# Reading a minibinder's interface with a Uma2 family endonuclease

Our target is a Uma2 family endonuclease from Myxococcota, possibly a single domain of it: MFDPRELAPETIRVWSRHEYDRLVSLGMFAEERIELLRGMLVTMSPQGVAHSGITAWFAQWLIRHLDERWDVRSHSPYAAGDDSEPEPDVSVSPATNNPTEAHPSKAVLLIEISDSSLAKDRRIKAPIYAEAGVPEYWIVDISGDQLCVEVHTDPAPSGYRRVEILRDDDVLRPTQLLRIEIAVREIPWKR

We start from this 65-residue minibinder: GRYLSPAEDLAQILKLAVRYMPKLSDDEKIKIAREIAREFGLEPSAYALSDEEMKKLIKKFKKQQ

Predicted structure:
């Protein structure tokens, strides 16, 4: 007779978002950047200069062009579901009067800038955001020689039903943010 | 999630303290792991292992890092 712990003694415990928030509040992750994805504690890699600069560009651009109805956040937790609290690079949510009481659980646009994280952003985060009902998700792909943006829309429990790849003179028009237009070539990249 | 026994739950919480709170003493790691189990509503887990069993696990987890 074998000991089940010897066959699966390293069964990975998955953590609920509630448990994760408690661990964060106790200082468990004070020295590392962690996000919760499908109950898994996932370390976030340090950001390079291009990633950080494009993140800041998007956040500043959106703040300048949106009014007070909208909260723009960067590198901030998003309460995506019972088992997920990712940290999207940029988020646009309805403004809250109580910003210190809860992470946002509703967003009209989420943006991930991807250099080495493209598989995670496509295969793990996109389904999480779609299940959460986030109407629009952008993957800004900076892993190659030319920047392109994957625009995911039409969320369903199985994922986003529409994906468009935009580049060069193509124009990003967020579906929930009227009057916002950003040509992909305006995004700062290898000039 | 996978099904975990009370001892496995406590061991997994202790593993977090070993991994992410290295400056705590072994006794402090044990204490905080039990407190976390109670906060999660896992009262049987909080005392599913003796302090000596917990110390052996800490030694094991430190070697795995």
């Amino acid at each position: 007779m074998f000991d089940p712990r010897e066959l699966a003694p390293e069964t990975i415990r998955v953590w609920s978002r509630h448990e994760y928030d408690r661990l964060v509040s106790l200082g468990m992750f004070a020295e590392e950047r962690i996000e919760l994805l499908r109950g898994m504690l996932v370390t976030m890699s340090p950001q390079g200069v291009a990633h950080s600069g494009i993140t800041a560009w998007f956040a500043q651009w959106l703040i300048r062009h949106l009014d007070e109805r909208w909260d723009v956040r960067s590198h901030s937790p998003y309460a995506a579901g019972d088992d997920s609290e990712p940290e999207p690079d940029v988020s646009v949510s309805p403004a809250t009067n109580n910003p210190t009481e809860a992470h946002p659980s509703k967003a009209v646009l989420l943006i991930e800038i991807s250099d080495s994280s493209l598989a995670k952003d496509r295969r793990i985060k996109a389904p999480i955001y779609a299940e959460a009902g986030v109407p629009e998700y952008w993957i800004v792909d900076i892993s190659g020689d030319q920047l392109c943006v994957e625009v995911h829309t039409d969320p369903a429990p199985s994922g986003y039903r529409r994906v468009e790849i935009l580049r060069d003179d193509d124009v990003l028009r967020p579906t929930q943010l009227l009057r916002i237009e950003i040509a992909v070539r305006e995004i700062p990249w290898k000039r | 999630g996978r099904y975990l026994s009370p001892a496995e739950d406590l061991a997994q919480i202790l593993k977090l303290a070993v991994r992410y709170m290295p400056k705590l003493s072994d006794d402090e790691k044990i204490k905080i792991a039990r407190e976390i189990a109670r906060e999660f509503g896992l009262e049987p887990s909080a005392y599913a292992l003796s302090d000596e069993e917990m110390k052996k696990l800490i030694k094991k987890f430190k070697k795995q890092q």

The site includes the target's N-terminal stretch, Arg13 and Trp15, a helix bearing Glu19, Arg22, Leu23 and Leu26, and a loop with Met28, Phe29 and Glu32. Binder helix 1 runs from Arg13 across Trp15 to that loop, while binder helix 2 faces the target helix.

Every structure and outcome here is computed, and nothing is measured. Each variant swaps binder residues in the best design so far, which we call the reference, and is compared with it.

## 1. Arg2Tyr + Leu16Ile + Tyr20Gly

This variant comes out behind in the prediction. In helix 1, Tyr20 covers target Met28, Phe29, Glu32 and Ile34, whereas glycine only grazes Gly27 and Met28. Ile16 trades target Leu41 for Phe29, and Tyr2 finds target Val14. Losing the ring for a residue that forms helices poorly is the likeliest cost.

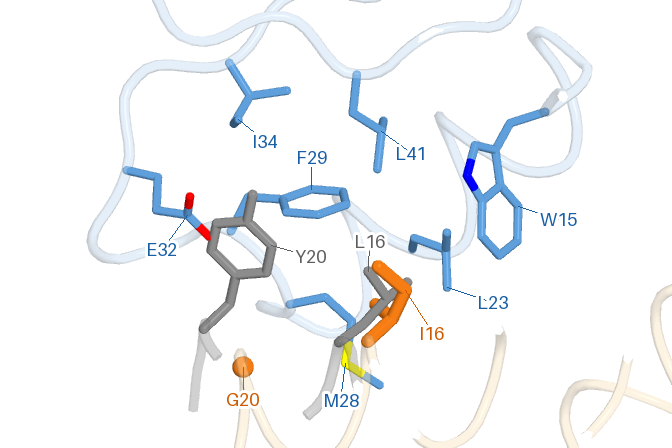
Leu16Ile and Tyr20Gly near target Trp15, Met28 and Phe29, with old side chains gray, new ones orange and target residues blue. Here and below, any dashes link polar atoms that lie close in one sampled model; a bond that most other predictions lack is treated as absent in the text.

## 2. Gly1Ser + Ile36Leu

The modelled interface improves, and this becomes the reference. Leu36, in helix 2, meets target Leu23 and Leu26 just as isoleucine does, and Ser1 gives up a faint touch on target Val14. Binder Ile32 gains target Leu26, while Tyr20 loses target Glu32 and Ile34. Leucine may suit the helix better, but the contacts offer no clear explanation.

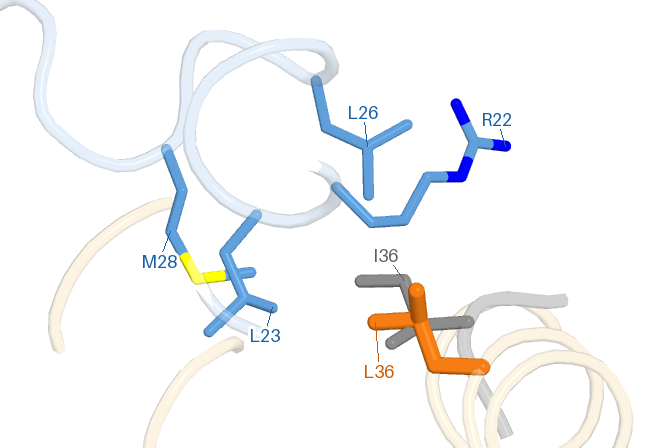
Ile36Leu beside target Arg22, Leu23 and Leu26.

## 3. Leu4Ile + Phe40Asn

In silico, this pair underperforms badly, and the binder cannot be placed reliably. In the reference, the loop residue Leu4 rests against target Thr11 and Arg13, and Phe40 of helix 2 lies over target Glu19, Arg22 and Leu23. Small, polar asparagine probably cannot replace that broad ring, though either swap could contribute.

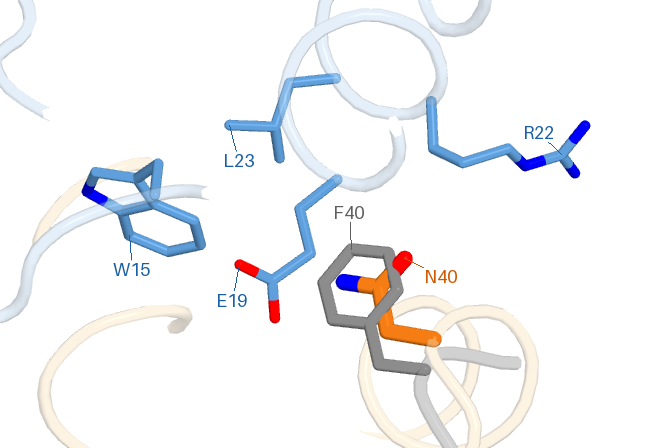
Phe40Asn among target Trp15, Glu19, Arg22 and Leu23.

## 4. Leu4Ile + Arg19Gly

The prediction puts this variant far behind. Ile4 keeps target Arg13 but loses Thr11. Gly19 removes the salt bridge to target Glu32 and may also loosen helix 1. Leu4Ile has now appeared in two large setbacks, but never alone, so its share is uncertain.

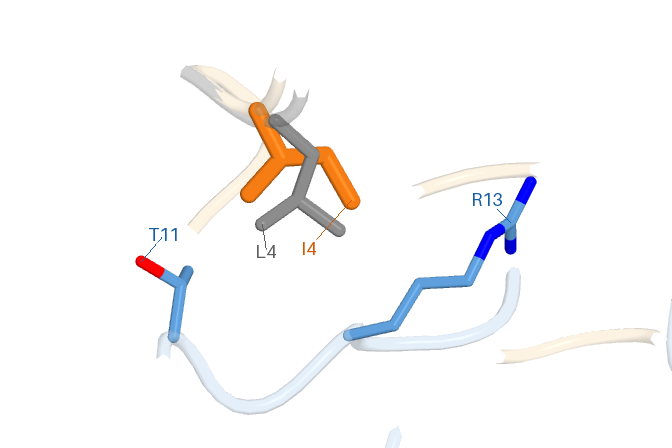
Leu4Ile next to target Thr11 and Arg13.

## 5. Arg2Lys + Glu8Val + Ile13Ala

The modelled interface deteriorates sharply, leaving no trustworthy binding arrangement. In the reference, Arg2 has no lasting partner, Glu8 lies against target Leu7, and Ile13 against target Trp15. Alanine would leave the tryptophan less covered, and valine is less comfortable than glutamate in a helix, so both helix 1 swaps are suspects.

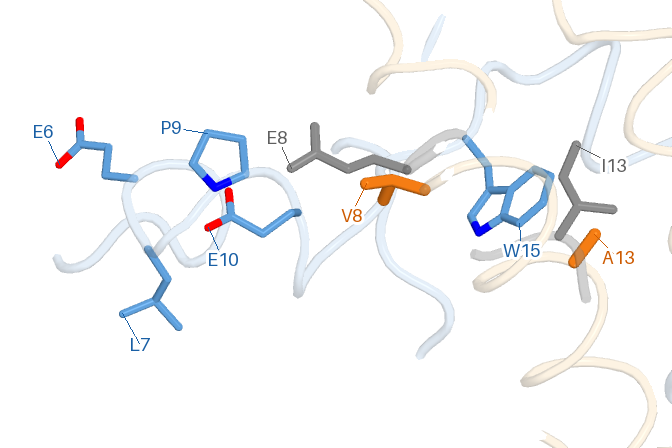
Glu8Val and Ile13Ala near target Leu7, Pro9 and Trp15.

## 6. Leu16Val + Glu39Asp

These swaps come out ahead in the prediction and are carried forward. Val16 keeps target Trp15, Leu23 and Met28 while releasing Leu41, and Asp39 in helix 2 preserves the salt bridge to target Arg22. Ile13 gains target Arg13, and Phe40 loses target Leu23. Perhaps the shorter side chains, with their chemistry unchanged, let the helices settle more comfortably.

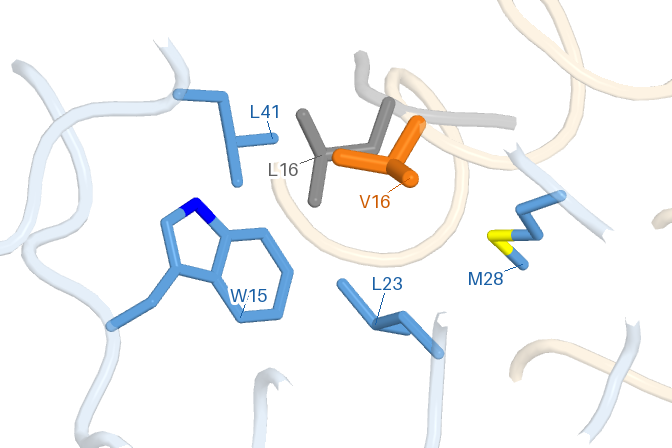
Leu16Val facing target Trp15, Leu23, Met28 and Leu41.

## 7. Gln12Leu + Arg19Phe + Phe40Tyr

This combination falls far behind in silico, and its position on the target is unresolved. Gln12 normally leans on target Arg13, Arg19 pairs with target Glu32, and Phe40 covers target Trp15, Glu19 and Arg22. Phe19 cannot form a salt bridge, and Tyr40 brings a hydroxyl that needs room and a partner. We cannot separate their effects.

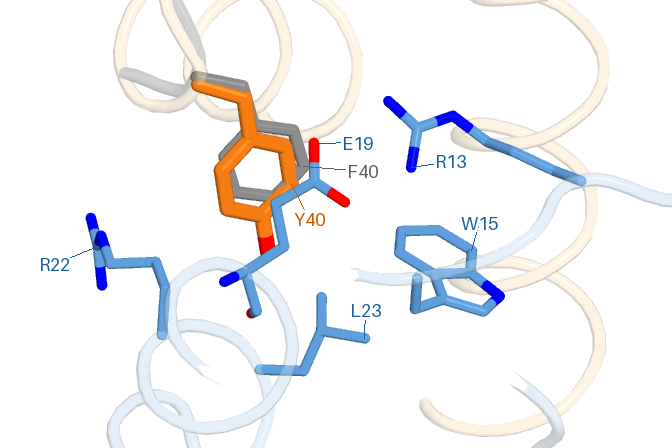
Phe40Tyr near target Trp15, Glu19 and Arg22, with the variant overlaid on the reference's pose.

## 8. Gln12Met + Ile13Val

The prediction is essentially level, so the reference stays. Where glutamine reaches only target Arg13, flexible, nonpolar Met12 adds Leu7, Thr11 and Ile12. Binder Lys60 gains a hydrogen bond to the backbone of target Pro4, and Phe61 meets target Leu7. Val13 keeps target Trp15 but loses Arg13, which may offset those gains.

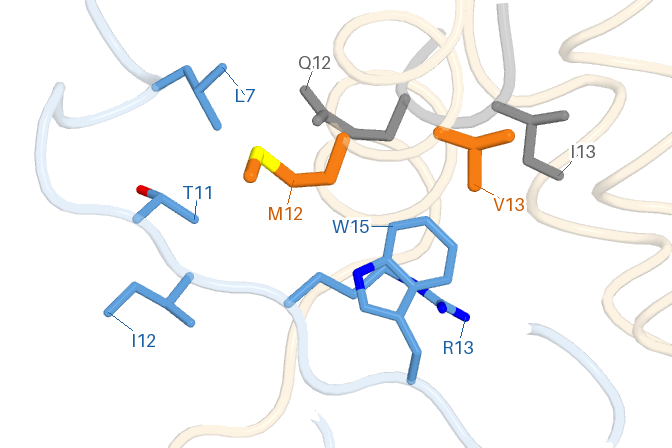
Gln12Met and Ile13Val along target Leu7, Thr11, Ile12, Arg13 and Trp15.

## 9. Asp39Glu + Phe40Val

Here the modelled interface deteriorates greatly. Glu39 still pairs with target Arg22, but Val40 reaches only target Glu19 and Arg22, losing Trp15. Ile13 also loses target Arg13, and scattered gains elsewhere do not compensate. Earlier references tolerate Glu39, so the missing aromatic ring is the stronger suspect.

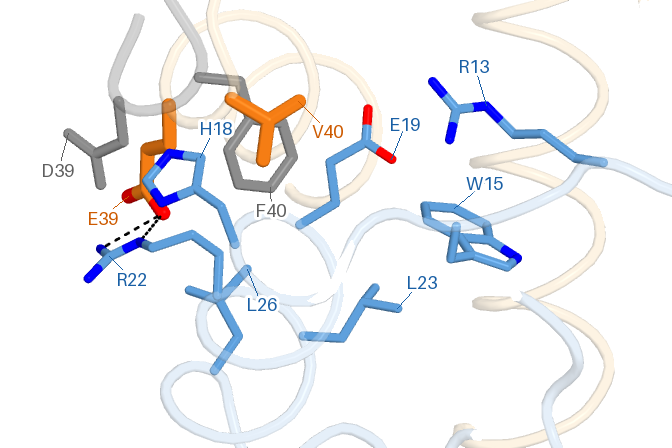
Asp39Glu and Phe40Val opposite target Trp15, Glu19 and Arg22.

## 10. Gln12Met + Leu24Lys + Lys31Ala

This variant outperforms the reference in silico and replaces it. Met12 again spans target Leu7, Thr11, Ile12 and Arg13, this time with binder Ile13 retained. In helix 4, Glu53 gains target Met1, Lys60 bonds to the backbone of target Pro4, and Phe61 reaches target Leu7, while Ile32 in helix 2 loses target Leu26.

Positions 24 and 31 make no stable target contact before or after. Methionine thus offers the most visible explanation, but its companions may act through the binder's fold.

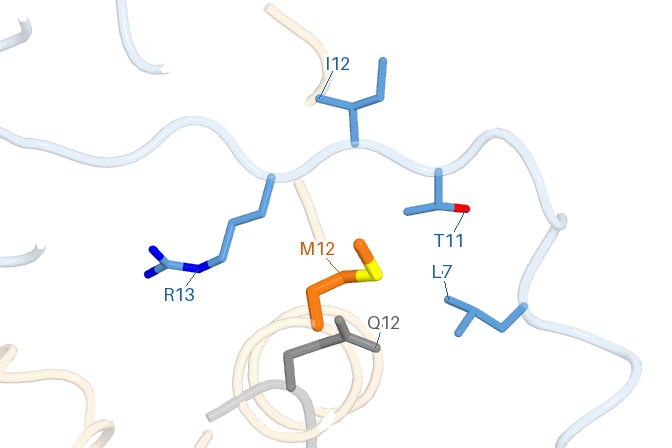
Gln12Met beside target Leu7, Thr11, Ile12 and Arg13.

## 11. Glu53Met + Lys56Tyr

In the prediction these helix 4 swaps roughly tie, and neither is kept. Glu53 touches target Met1 and Phe2 and hydrogen-bonds to the latter's backbone, whereas Met53 shifts to Pro4. Tyr56 keeps target Pro4 and adds Arg5, but Lys60 loses its bond to Pro4, and Glu8 and Met12 lose some contact. New packing seems to balance these losses.

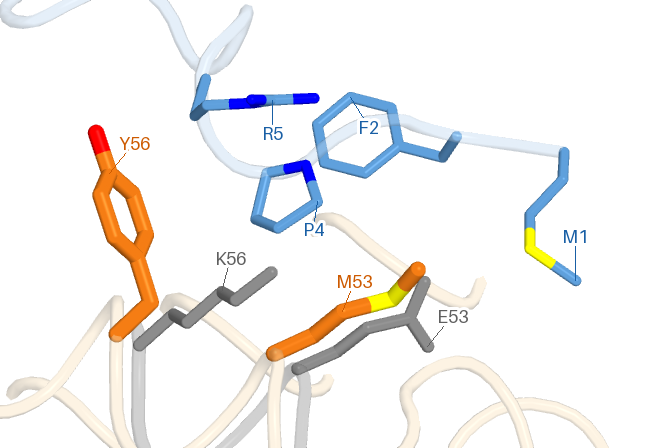
Glu53Met and Lys56Tyr near target Met1, Phe2, Pro4 and Arg5.

## 12. Arg2Ser + Phe61Gln

This pair underperforms in silico. Arg2 only brushes target Thr11, so serine gives up little directly. Polar Gln61, however, abandons target Leu7, and other contacts with target Met1, Phe2 and Pro4 disappear too. Phe61 may help hold helix 4 against the target's N-terminal stretch.

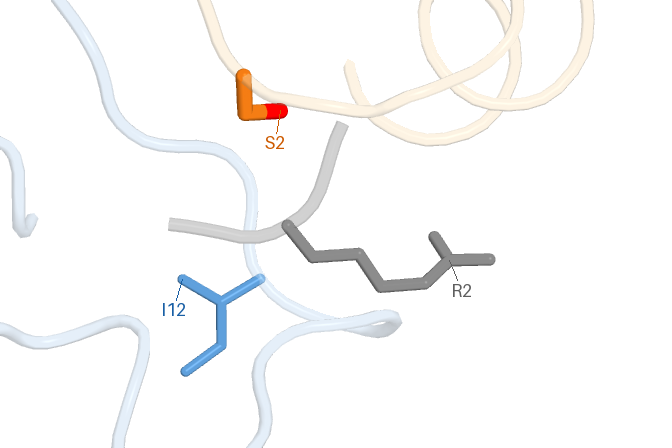
Arg2Ser near target Ile12, with the previous binder superimposed on the new pose.

## 13. Ser1Tyr + Met12His + Leu49Trp

The variant ends up behind in the prediction. Tyr1 finds target Val14, and the loop residue Trp49 extends from target Phe2 to Pro4 and Leu7. His12 hydrogen-bonds to target Thr11 but loses Leu7. Meanwhile, Ile13 loses target Arg13, Phe40 loses target Trp15, and Glu53 loses target Met1. The peripheral gains apparently come at the centre's expense.

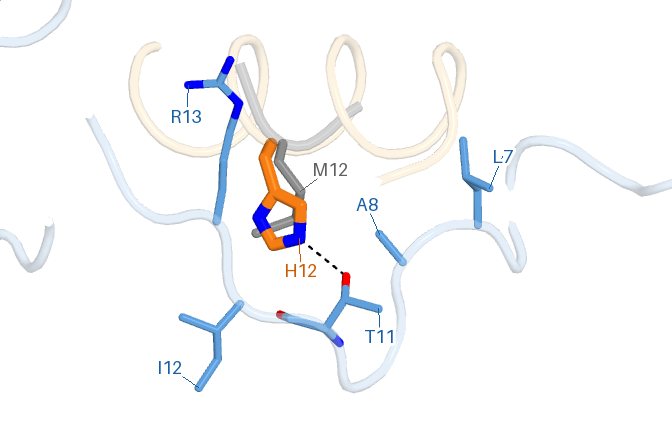
Met12His among target Leu7, Thr11, Ile12 and Arg13.

## 14. Leu36Val + Phe40Tyr

The modelled interface deteriorates by a wide margin. Leu36 spans target Arg22, Leu23 and Leu26, but shorter valine reaches only Leu23. Tyr40 keeps the ring's partners and adds a hydrogen bond to the backbone of target Glu19, while Ile13 loses target Arg13. Lost packing at 36 could explain the result, although the new hydroxyl may also shift the fit.

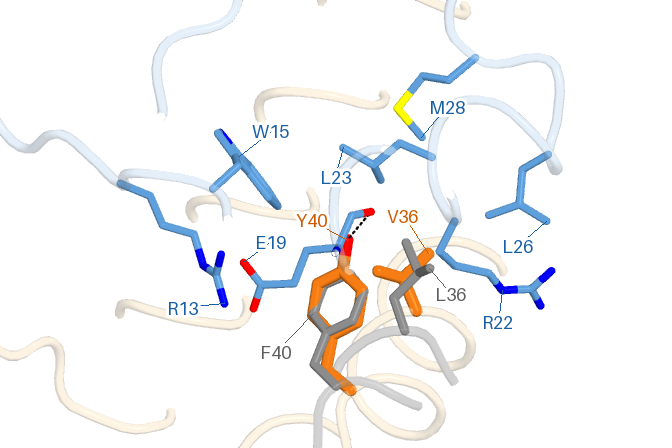
Leu36Val and Phe40Tyr facing target Trp15, Glu19, Arg22, Leu23 and Leu26.

## 15. Ala7Leu + Met21Tyr + Asp39Gln

These swaps underperform severely in silico, with no dependable placement of the binder. In the reference, Ala7 of helix 1 meets target Phe2, the loop residue Met21 meets target Met28, and Asp39 pairs with target Arg22. Leucine and tyrosine may crowd their neighbours, and neutral glutamine forfeits the salt bridge. Any of these could matter.

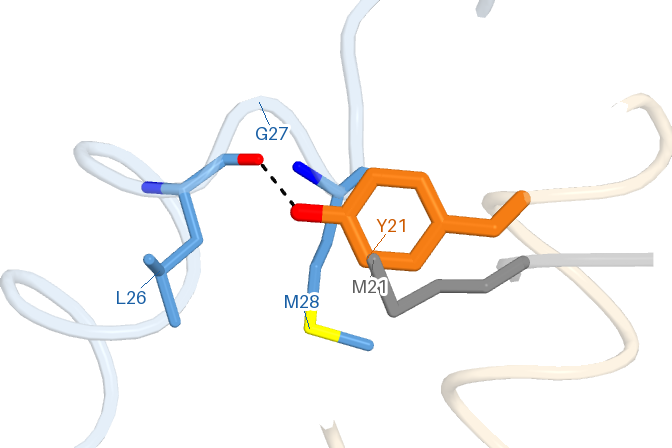
Met21Tyr near target Leu26, Gly27 and Met28.

## What this target wants

The best design is variant 10, which comes out far ahead of the start and has a confidently predicted interface. It carries Gly1Ser + Gln12Met + Leu16Val + Leu24Lys + Lys31Ala + Ile36Leu + Glu39Asp.

Its sequence is: SRYLSPAEDLAMILKVAVRYMPKKSDDEKIAIARELARDFGLEPSAYALSDEEMKKLIKKFKKQQ

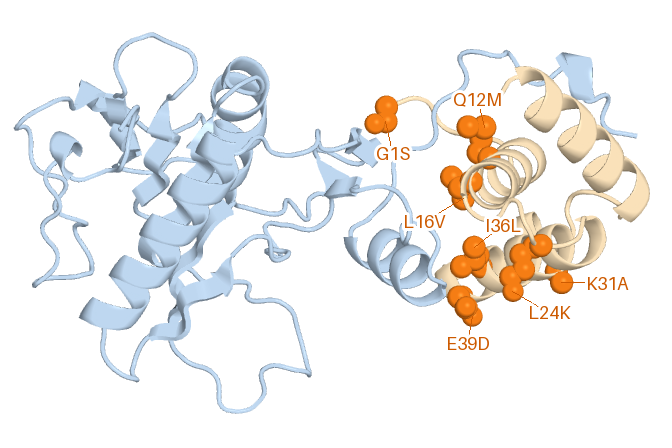
The final complex, with the target pale blue, the binder pale orange and side chains that differ from the start as orange spheres.

Since the swaps come in groups, our lessons about single positions are inferences. The predictions favor a nonpolar centre, with the binder's Ile13, compact Val16 and aromatic Phe40 around target Trp15, Leu36 across target Leu23 and Leu26, and Tyr20 over target Met28 and Phe29. They also favor complementary charges at the edges, with binder Arg19 facing target Glu32 and an acid at 39 facing target Arg22. Toward the target's N-terminus, they favor flexible Met12 and aromatic Phe61 beside target Leu7, while positions 53 and 56 appear more forgiving.

The predictions argue against glycine at 19 or 20, alanine at 13, valine at 36, isoleucine at 4, and removing the salt bridges. Above all, they favor keeping Phe40, since every variant that replaces it falls far behind, even when the replacement adds a hydrogen bond.